A leucine on a loop of the target, a DUF4174 domain-containing protein from Bacteroidota, joins a nearby helix and strand to form a hydrophobic patch that the starting nanobody reaches with CDR3. All structures and binding outcomes here come from computer prediction, not from experiment.

Target: MNYLKKILFALPLFGALLGSAQDLSKHKWENRLILLITDDENNSTFKSQIVEFRKDLTGLNERKLIIYQVMPGEYKTGLNGETKIKSSRLYKDYKKSDAGFEVVLLGLDGGVKLQQNELLSLEKLYATIDAMPMRRREIERK

Starting nanobody: DVQLQESGGGLVQAGGSLRLSCAASGSTSNINIMGWWRQAPGKEREFVARINNDRTTKLADSVKGRFTISIDSAENTLALQMNRLKPEDTAVYYCFAQGVLEYWGQGTQVTVSS

Predicted structure:
Amino acid sequence: MNYLKKILFALPLFGALLGSAQDLSKHKWENRLILLITDDENNSTFKSQIVEFRKDLTGLNERKLIIYQVMPGEYKTGLNGETKIKSSRLYKDYKKSDAGFEVVLLGLDGGVKLQQNELLSLEKLYATIDAMPMRRREIERK
Amino acid sequence: DVQLQESGGGLVQAGGSLRLSCAASGSTSNINIMGWWRQAPGKEREFVARINNDRTTKLADSVKGRFTISIDSAENTLALQMNRLKPEDTAVYYCFAQGVLEYWGQGTQVTVSS
């Protein structure tokens, strides 16, 4: 009985990690990710965040960023929201506050590097990424 | 913006080969990844192959050893060489381009007859 309970607790953690990792696993060690998490596509901070990132597509692409727009029952890929996938998994795994909007930065290793519910400026985003050791190595090698 | 146009689809016998092309036009400087997805009737769209700007490639397990992906950067043209085709390769093949923005072509039909 006690051994079964320990095994069952471990299995849900592995399942949850594999679920989110499988949706995003193709990006590990190739791209950094931004999750724009919104409860409503008409949220004003979410819309402003899209506008902020469109100011410098080149700078975002140089940092290997891929954008996901995440809603409770679906997510869209790209800053232009081109492809829609029905899933609640990313929202459940990454939404931490009850605010209507959150932005999450995932590093190359898939770990959360920044998470906030106010607009993320390009300046703060670049300062955060450019301080990472792997980013400094990218600049030196390229 | 970016426009993607696929070509090279068609009907081919099992064991045969096809070469798909995807011409990219427009503001292509912000594309980091190009690739191919496919959708068979009644199935969800599935990954086939992608190539990064650094020429690193990834192929789906189902096509490894048979398909090759490449870019002709002089013409902004993505290619998918498909060898030893099987009836289960029958699908609409979509070109995609990805960076911060994501773009898709209209698709090209590949039909492999037994």

Numbering is sequential along each chain, not by an antibody scheme. Each round makes substitutions in the incumbent, the best binder so far, and is compared with it.

## Round 1: N30D

The binder's Asn30, in CDR1, hydrogen-bonds to target Thr58 and, through its backbone, to Asn61. Predicted binding is about the same with N30D, so the incumbent stays. Aspartate keeps only the backbone bond, suggesting that the Thr58 bond contributes little.

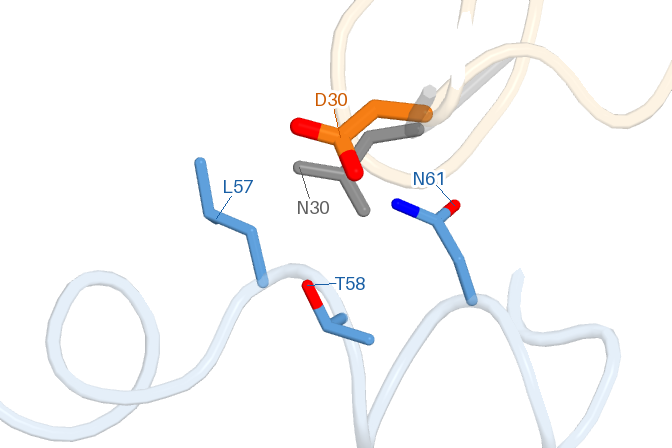
N30D near target Thr58 and Asn61, with the old side chain gray, the new one orange and target residues blue. Each close-up shows one of several predicted models, with close polar atoms joined by dashes; a bond that most other predictions lack is treated as absent in the text.

## Round 2: G99H/V100L

In CDR3, Gly99 grazes target Asn61, Leu65 and Ile66, while Val100 packs against target Leu60, Asn61, Ile67 and Leu79. G99H/V100L is a far poorer predicted binder, with no reliable placement on the target. Both residues grow, so crowding is plausible, though neither can be blamed alone.

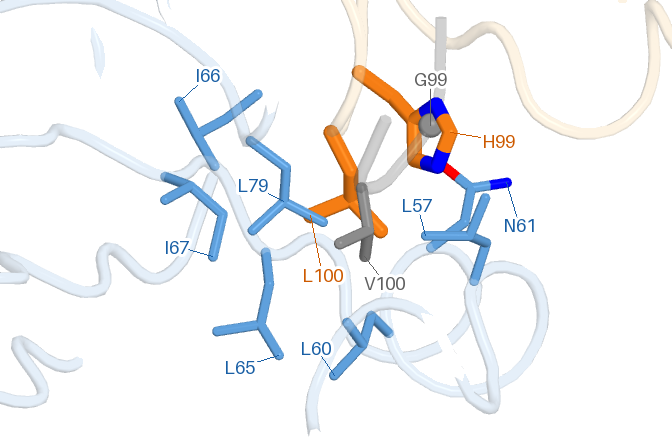
G99H/V100L beside target Leu60, Ile66, Ile67 and Leu79.

## Round 3: I33V/G99D

Ile33 in CDR1 only brushes target Asn31, and Gly99 lies along the target's Leu65 and Ile66. The predicted effect of I33V/G99D is strongly negative, and no dependable complex emerges. Aspartate may bring bulk and charge where neither fits, although Val33 could contribute.

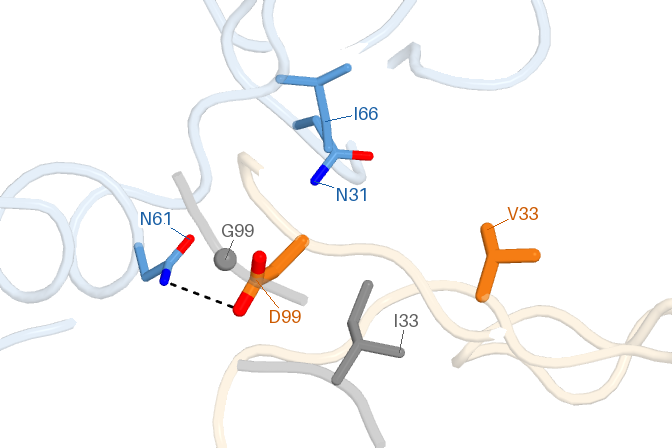
I33V/G99D with target Asn31, Asn61 and Ile66.

## Round 4: N32K/L101A

CDR1's Asn32 hydrogen-bonds to target Asn61, and CDR3's Leu101 rests on target Leu57, Leu79 and Asn80. N32K/L101A makes a much poorer predicted binder whose position is uncertain. Lost hydrophobic packing at 101 is one possible cause, and the new charge at 32 another.

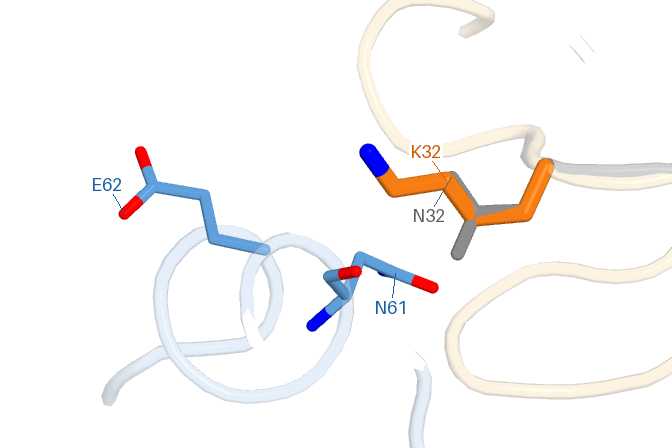
N32K laid onto the earlier design's pose, near target Asn61 and Glu62.

## Round 5: R50I/E102R

CDR2's Arg50 contacts target Lys26 and forms a salt bridge with target Glu30. CDR3's Glu102 hydrogen-bonds to target Thr77 and Thr83 and lies against Glu82. With R50I/E102R, the predicted effect is negative. Ile50 still touches Lys26 but cannot pair with Glu30, and Arg102 keeps Thr77 but loses Glu82 and Thr83. Either change could be responsible.

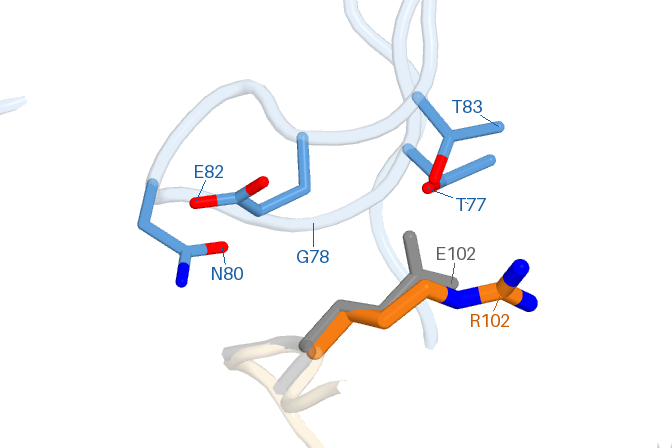
E102R beside target Thr77, Asn80, Glu82 and Thr83.

## Round 6: G99F/V100I

These substitutions replace the glycine beside target Ile66 and the valine against target Leu60, Ile67 and Leu79. The result is a far poorer predicted binder without a trustworthy pose. Both newcomers are hydrophobic, so the likelier problem is size.

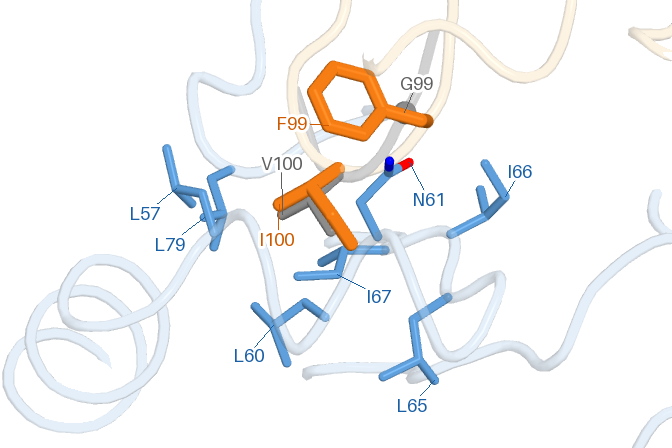
G99F/V100I among target Leu60, Ile66, Ile67 and Leu79.

## Round 7: E102G

E102G removes the side chain that touches target Thr77, Glu82 and Thr83. It is a better predicted binder and becomes the incumbent. Gly102 keeps the backbone hydrogen bond to target Asn80, and the nanobody shifts, bringing its Ile33 onto target Ile66 and its Asn32 to the backbone of target Leu65. Shedding bulk, along with an acid beside Glu82, may let it settle more comfortably.

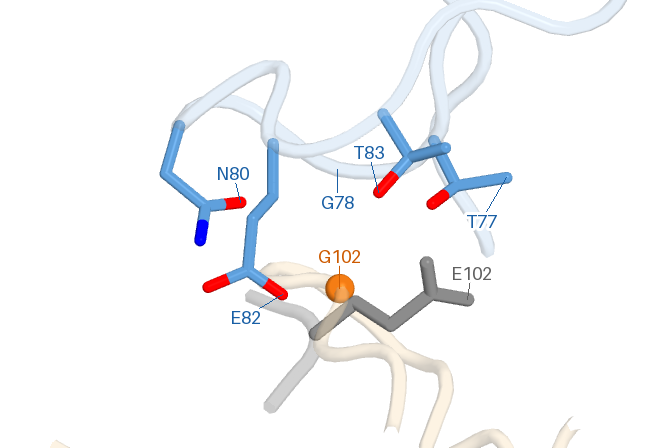
E102G near target Thr77, Asn80, Glu82 and Thr83.

## Round 8: D54T/V100F

The binder's Asp54, in CDR2, sits near the like-charged target Glu30, and Val100 now packs on target Leu60, Asn61 and Leu79. The predicted effect of D54T/V100F is sharply negative, leaving no credible pose. Removing a repulsion seems unlikely to hurt, so the large ring at 100 is the main suspect.

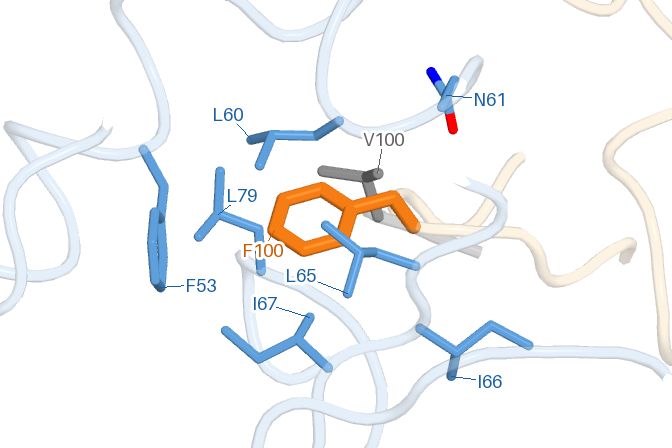
V100F amid target Phe53, Leu60, Ile67 and Leu79.

## Round 9: N30V/L101Q

In the incumbent, Asn30 leans on target Leu57 and Leu101 on target Asn80. N30V/L101Q is a much poorer predicted binder and finds no convincing position. Polar glutamine may be an inadequate stand-in for leucine, but Val30 is not ruled out.

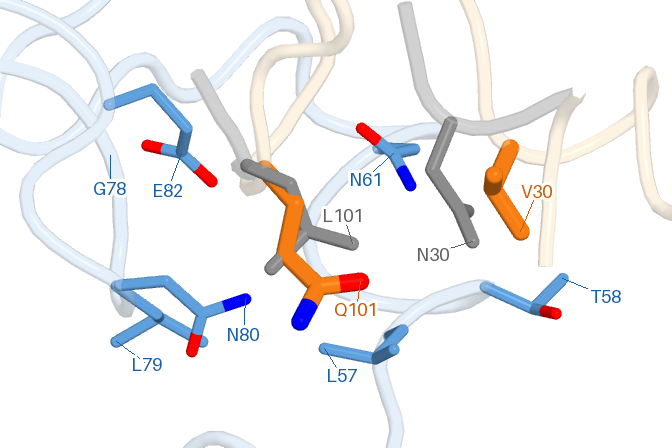
N30V/L101Q near target Leu57, Leu79 and Asn80.

## Round 10: N32L/D54R

The binder's Asn32 hydrogen-bonds to target Asn61 and the Leu65 backbone, and its Asp54 remains near target Glu30. For N32L/D54R the predicted effect is positive, and both are carried forward. Leu32 packs on target Lys64, whose long hydrocarbon stem suits it. The binder's Arg54 ends the repulsion with Glu30, though it approaches the positive Lys64. Either substitution could supply the gain.

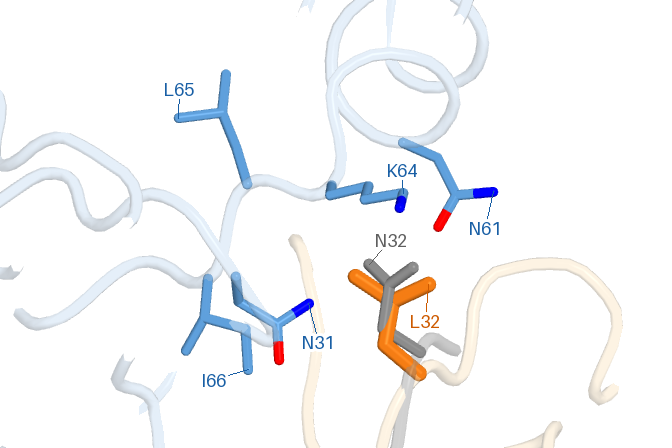
N32L beside target Asn61, Lys64, Leu65 and Ile66.

## Round 11: I31V/Q98E

CDR1's Ile31 makes no lasting target contact, while CDR3's Gln98 packs on target Ile66 and hydrogen-bonds to Tyr68. I31V/Q98E leaves predicted binding essentially unchanged and is not kept. Val31 stays off the interface. Glu98 retains the hydrogen bond and packs on target Tyr68 and Thr77, apparently an even trade for Ile66.

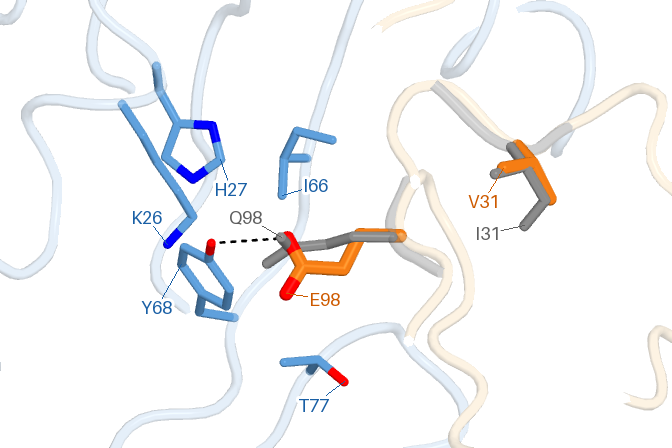
I31V/Q98E with target Ile66, Tyr68 and Thr77.

## Round 12: Q98E/G102A

Gln98 meets target Ile66 and Tyr68, and Gly102 bonds to target Asn80 through its backbone. The predicted effect of Q98E/G102A is neutral, so the incumbent holds. Glu98 makes only glancing contacts here, while Ala102 keeps the backbone bond and touches target Thr77. There seems to be room for a methyl group at 102.

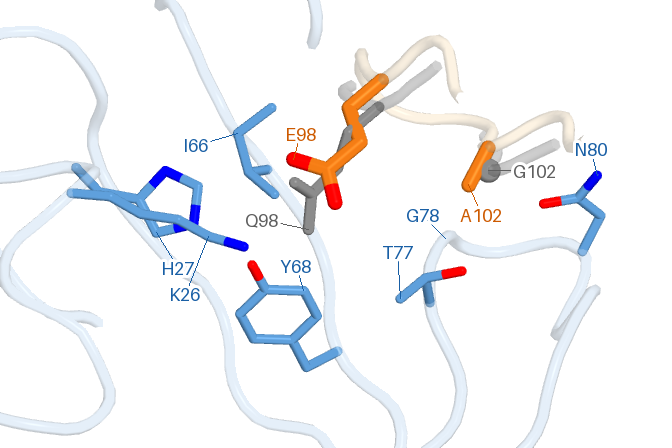
Q98E/G102A near target Tyr68, Thr77 and Asn80.

## Round 13: R55G

Arg55 in CDR2 has no persistent contact with the target. R55G is neither a better nor a poorer predicted binder and is set aside. Glycine makes no steady contact either, consistent with a position outside the interface.

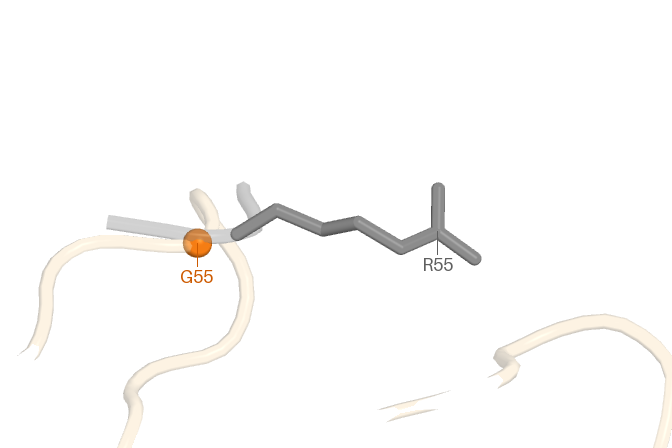
R55G, with no target residue close enough to draw.

## Round 14: N30G/Q98E

The binder's Asn30 now only skims target Leu57 and Asn61, while Gln98 still holds target Ile66 and Tyr68. N30G/Q98E is a better predicted binder and takes over as incumbent. The pose shifts: Glu98 packs on target Ile66, Tyr68 and Thr77, keeping the Tyr68 hydrogen bond, and the binder's Val100 gains a backbone bond to target Leu65. Since Q98E brought no gain in its earlier pairings, a flexible Gly30 may enable this fit, but it is untested alone.

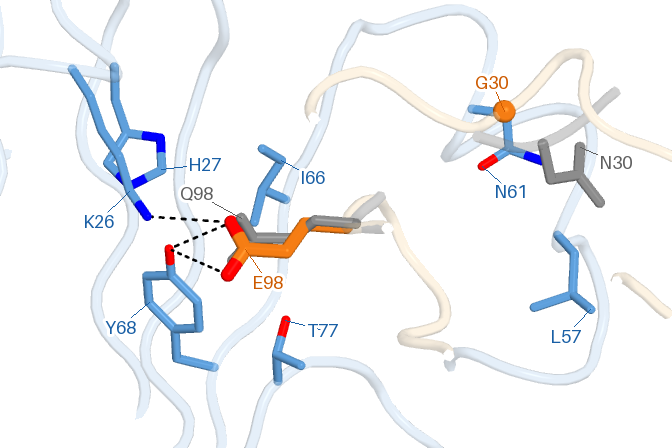
N30G/Q98E with target Asn61, Ile66, Tyr68 and Thr77.

## Round 15: R50N/G102R

The binder's Arg50 packs on target Lys26 despite their like charges, and Gly102 bonds to target Asn80. R50N/G102R has a large negative predicted effect. Asn50 hardly reaches Lys26, and Arg102 contacts target Thr77 but sits near Lys26's positive charge. In the altered pose, the binder's Leu32 and Ile33 leave target Ile66. As in round 5, losing Arg50 cannot be separated from adding Arg102.

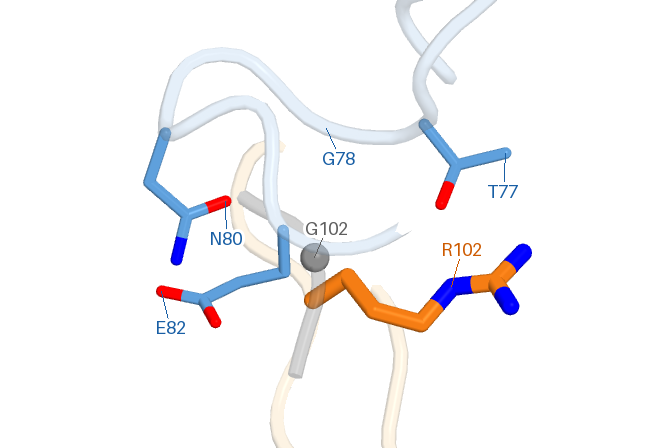
G102R beside target Thr77, Asn80 and Glu82.

## Round 16: L101V/Y103K

In CDR3, Leu101 packs on target Leu57 and Asn80, and Tyr103 just reaches Asn80. L101V/Y103K is a far poorer predicted binder. Lys103 gains a salt bridge with target Glu82, but Val101 loses Leu57, and the binder shifts, breaking the salt bridge from its framework Glu44 to target Lys86. Valine is probably too short, though the lysine may also displace the loop.

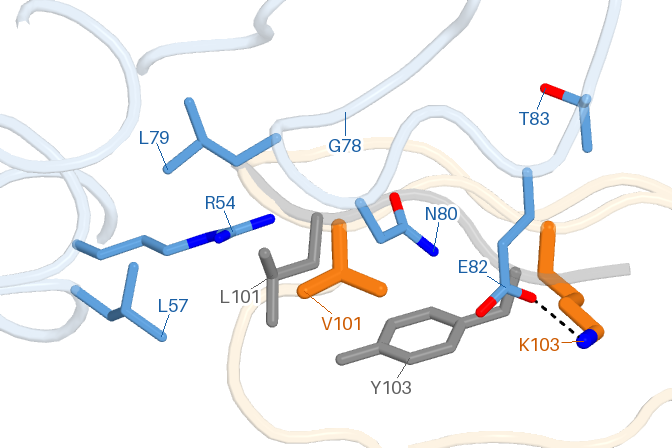
L101V/Y103K near target Leu57, Asn80 and Glu82.

## Round 17: E98P

The binder's Glu98 lies across target Ile66, Tyr68 and Thr77. On its own, E98P has a strongly negative predicted effect. Proline makes no lasting contact, and the pose moves, pulling the binder's Leu32 and Ile33 off target Ile66. It cannot hydrogen-bond to Tyr68, and its ring probably distorts CDR3.

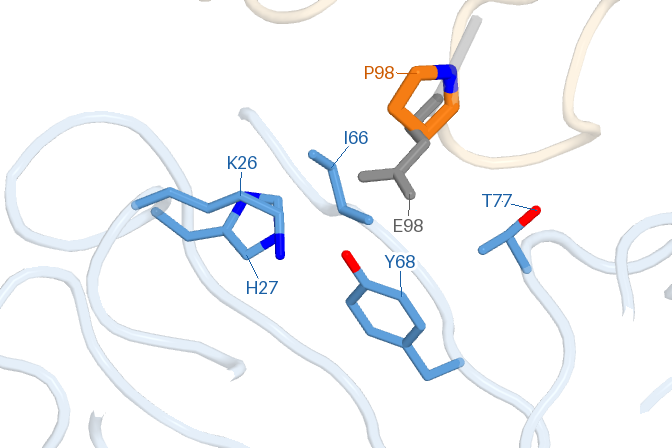
E98P near target Ile66, Tyr68 and Thr77.

## What the predictions favor

The best design carries N30G/N32L/D54R/Q98E/E102G and is a far better predicted binder than the start, with a confidently modelled interface.

Final nanobody: DVQLQESGGGLVQAGGSLRLSCAASGSTSGILIMGWWRQAPGKEREFVARINNRRTTKLADSVKGRFTISIDSAENTLALQMNRLKPEDTAVYYCFAEGVLGYWGQGTQVTVSS

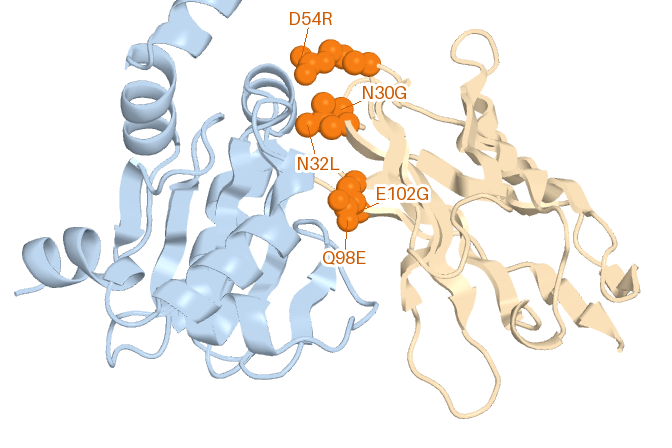
The final complex, target pale blue and binder pale orange, with side chains that differ from the start as orange spheres.

CDR3 carries the core. The predictions favor glutamate or glutamine at 98, against target Tyr68, and glycine at 99, whose backbone pairs with target Ile67. Valine suits 100, amid target Leu60, Leu65, Ile67 and Leu79, and leucine at 101 reaches target Leu57. Position 102 is best kept small, with its backbone bonded to target Asn80.

Around that core, the favored binder has Gly30, hydrophobic Leu32 and Ile33 on target Ile66, Arg50 against target Lys26, and Asn52 and Arg54 engaging target Glu30. Its framework also takes part: Trp37, Arg45 and Trp104 pack on target Ile85, and Glu44 pairs with target Lys86.

Avoid proline at 98. The predictions also discourage larger residues at 99 and 100, shorter or polar ones at 101, and arginine at 102 together with loss of Arg50, although all of that evidence comes from paired substitutions.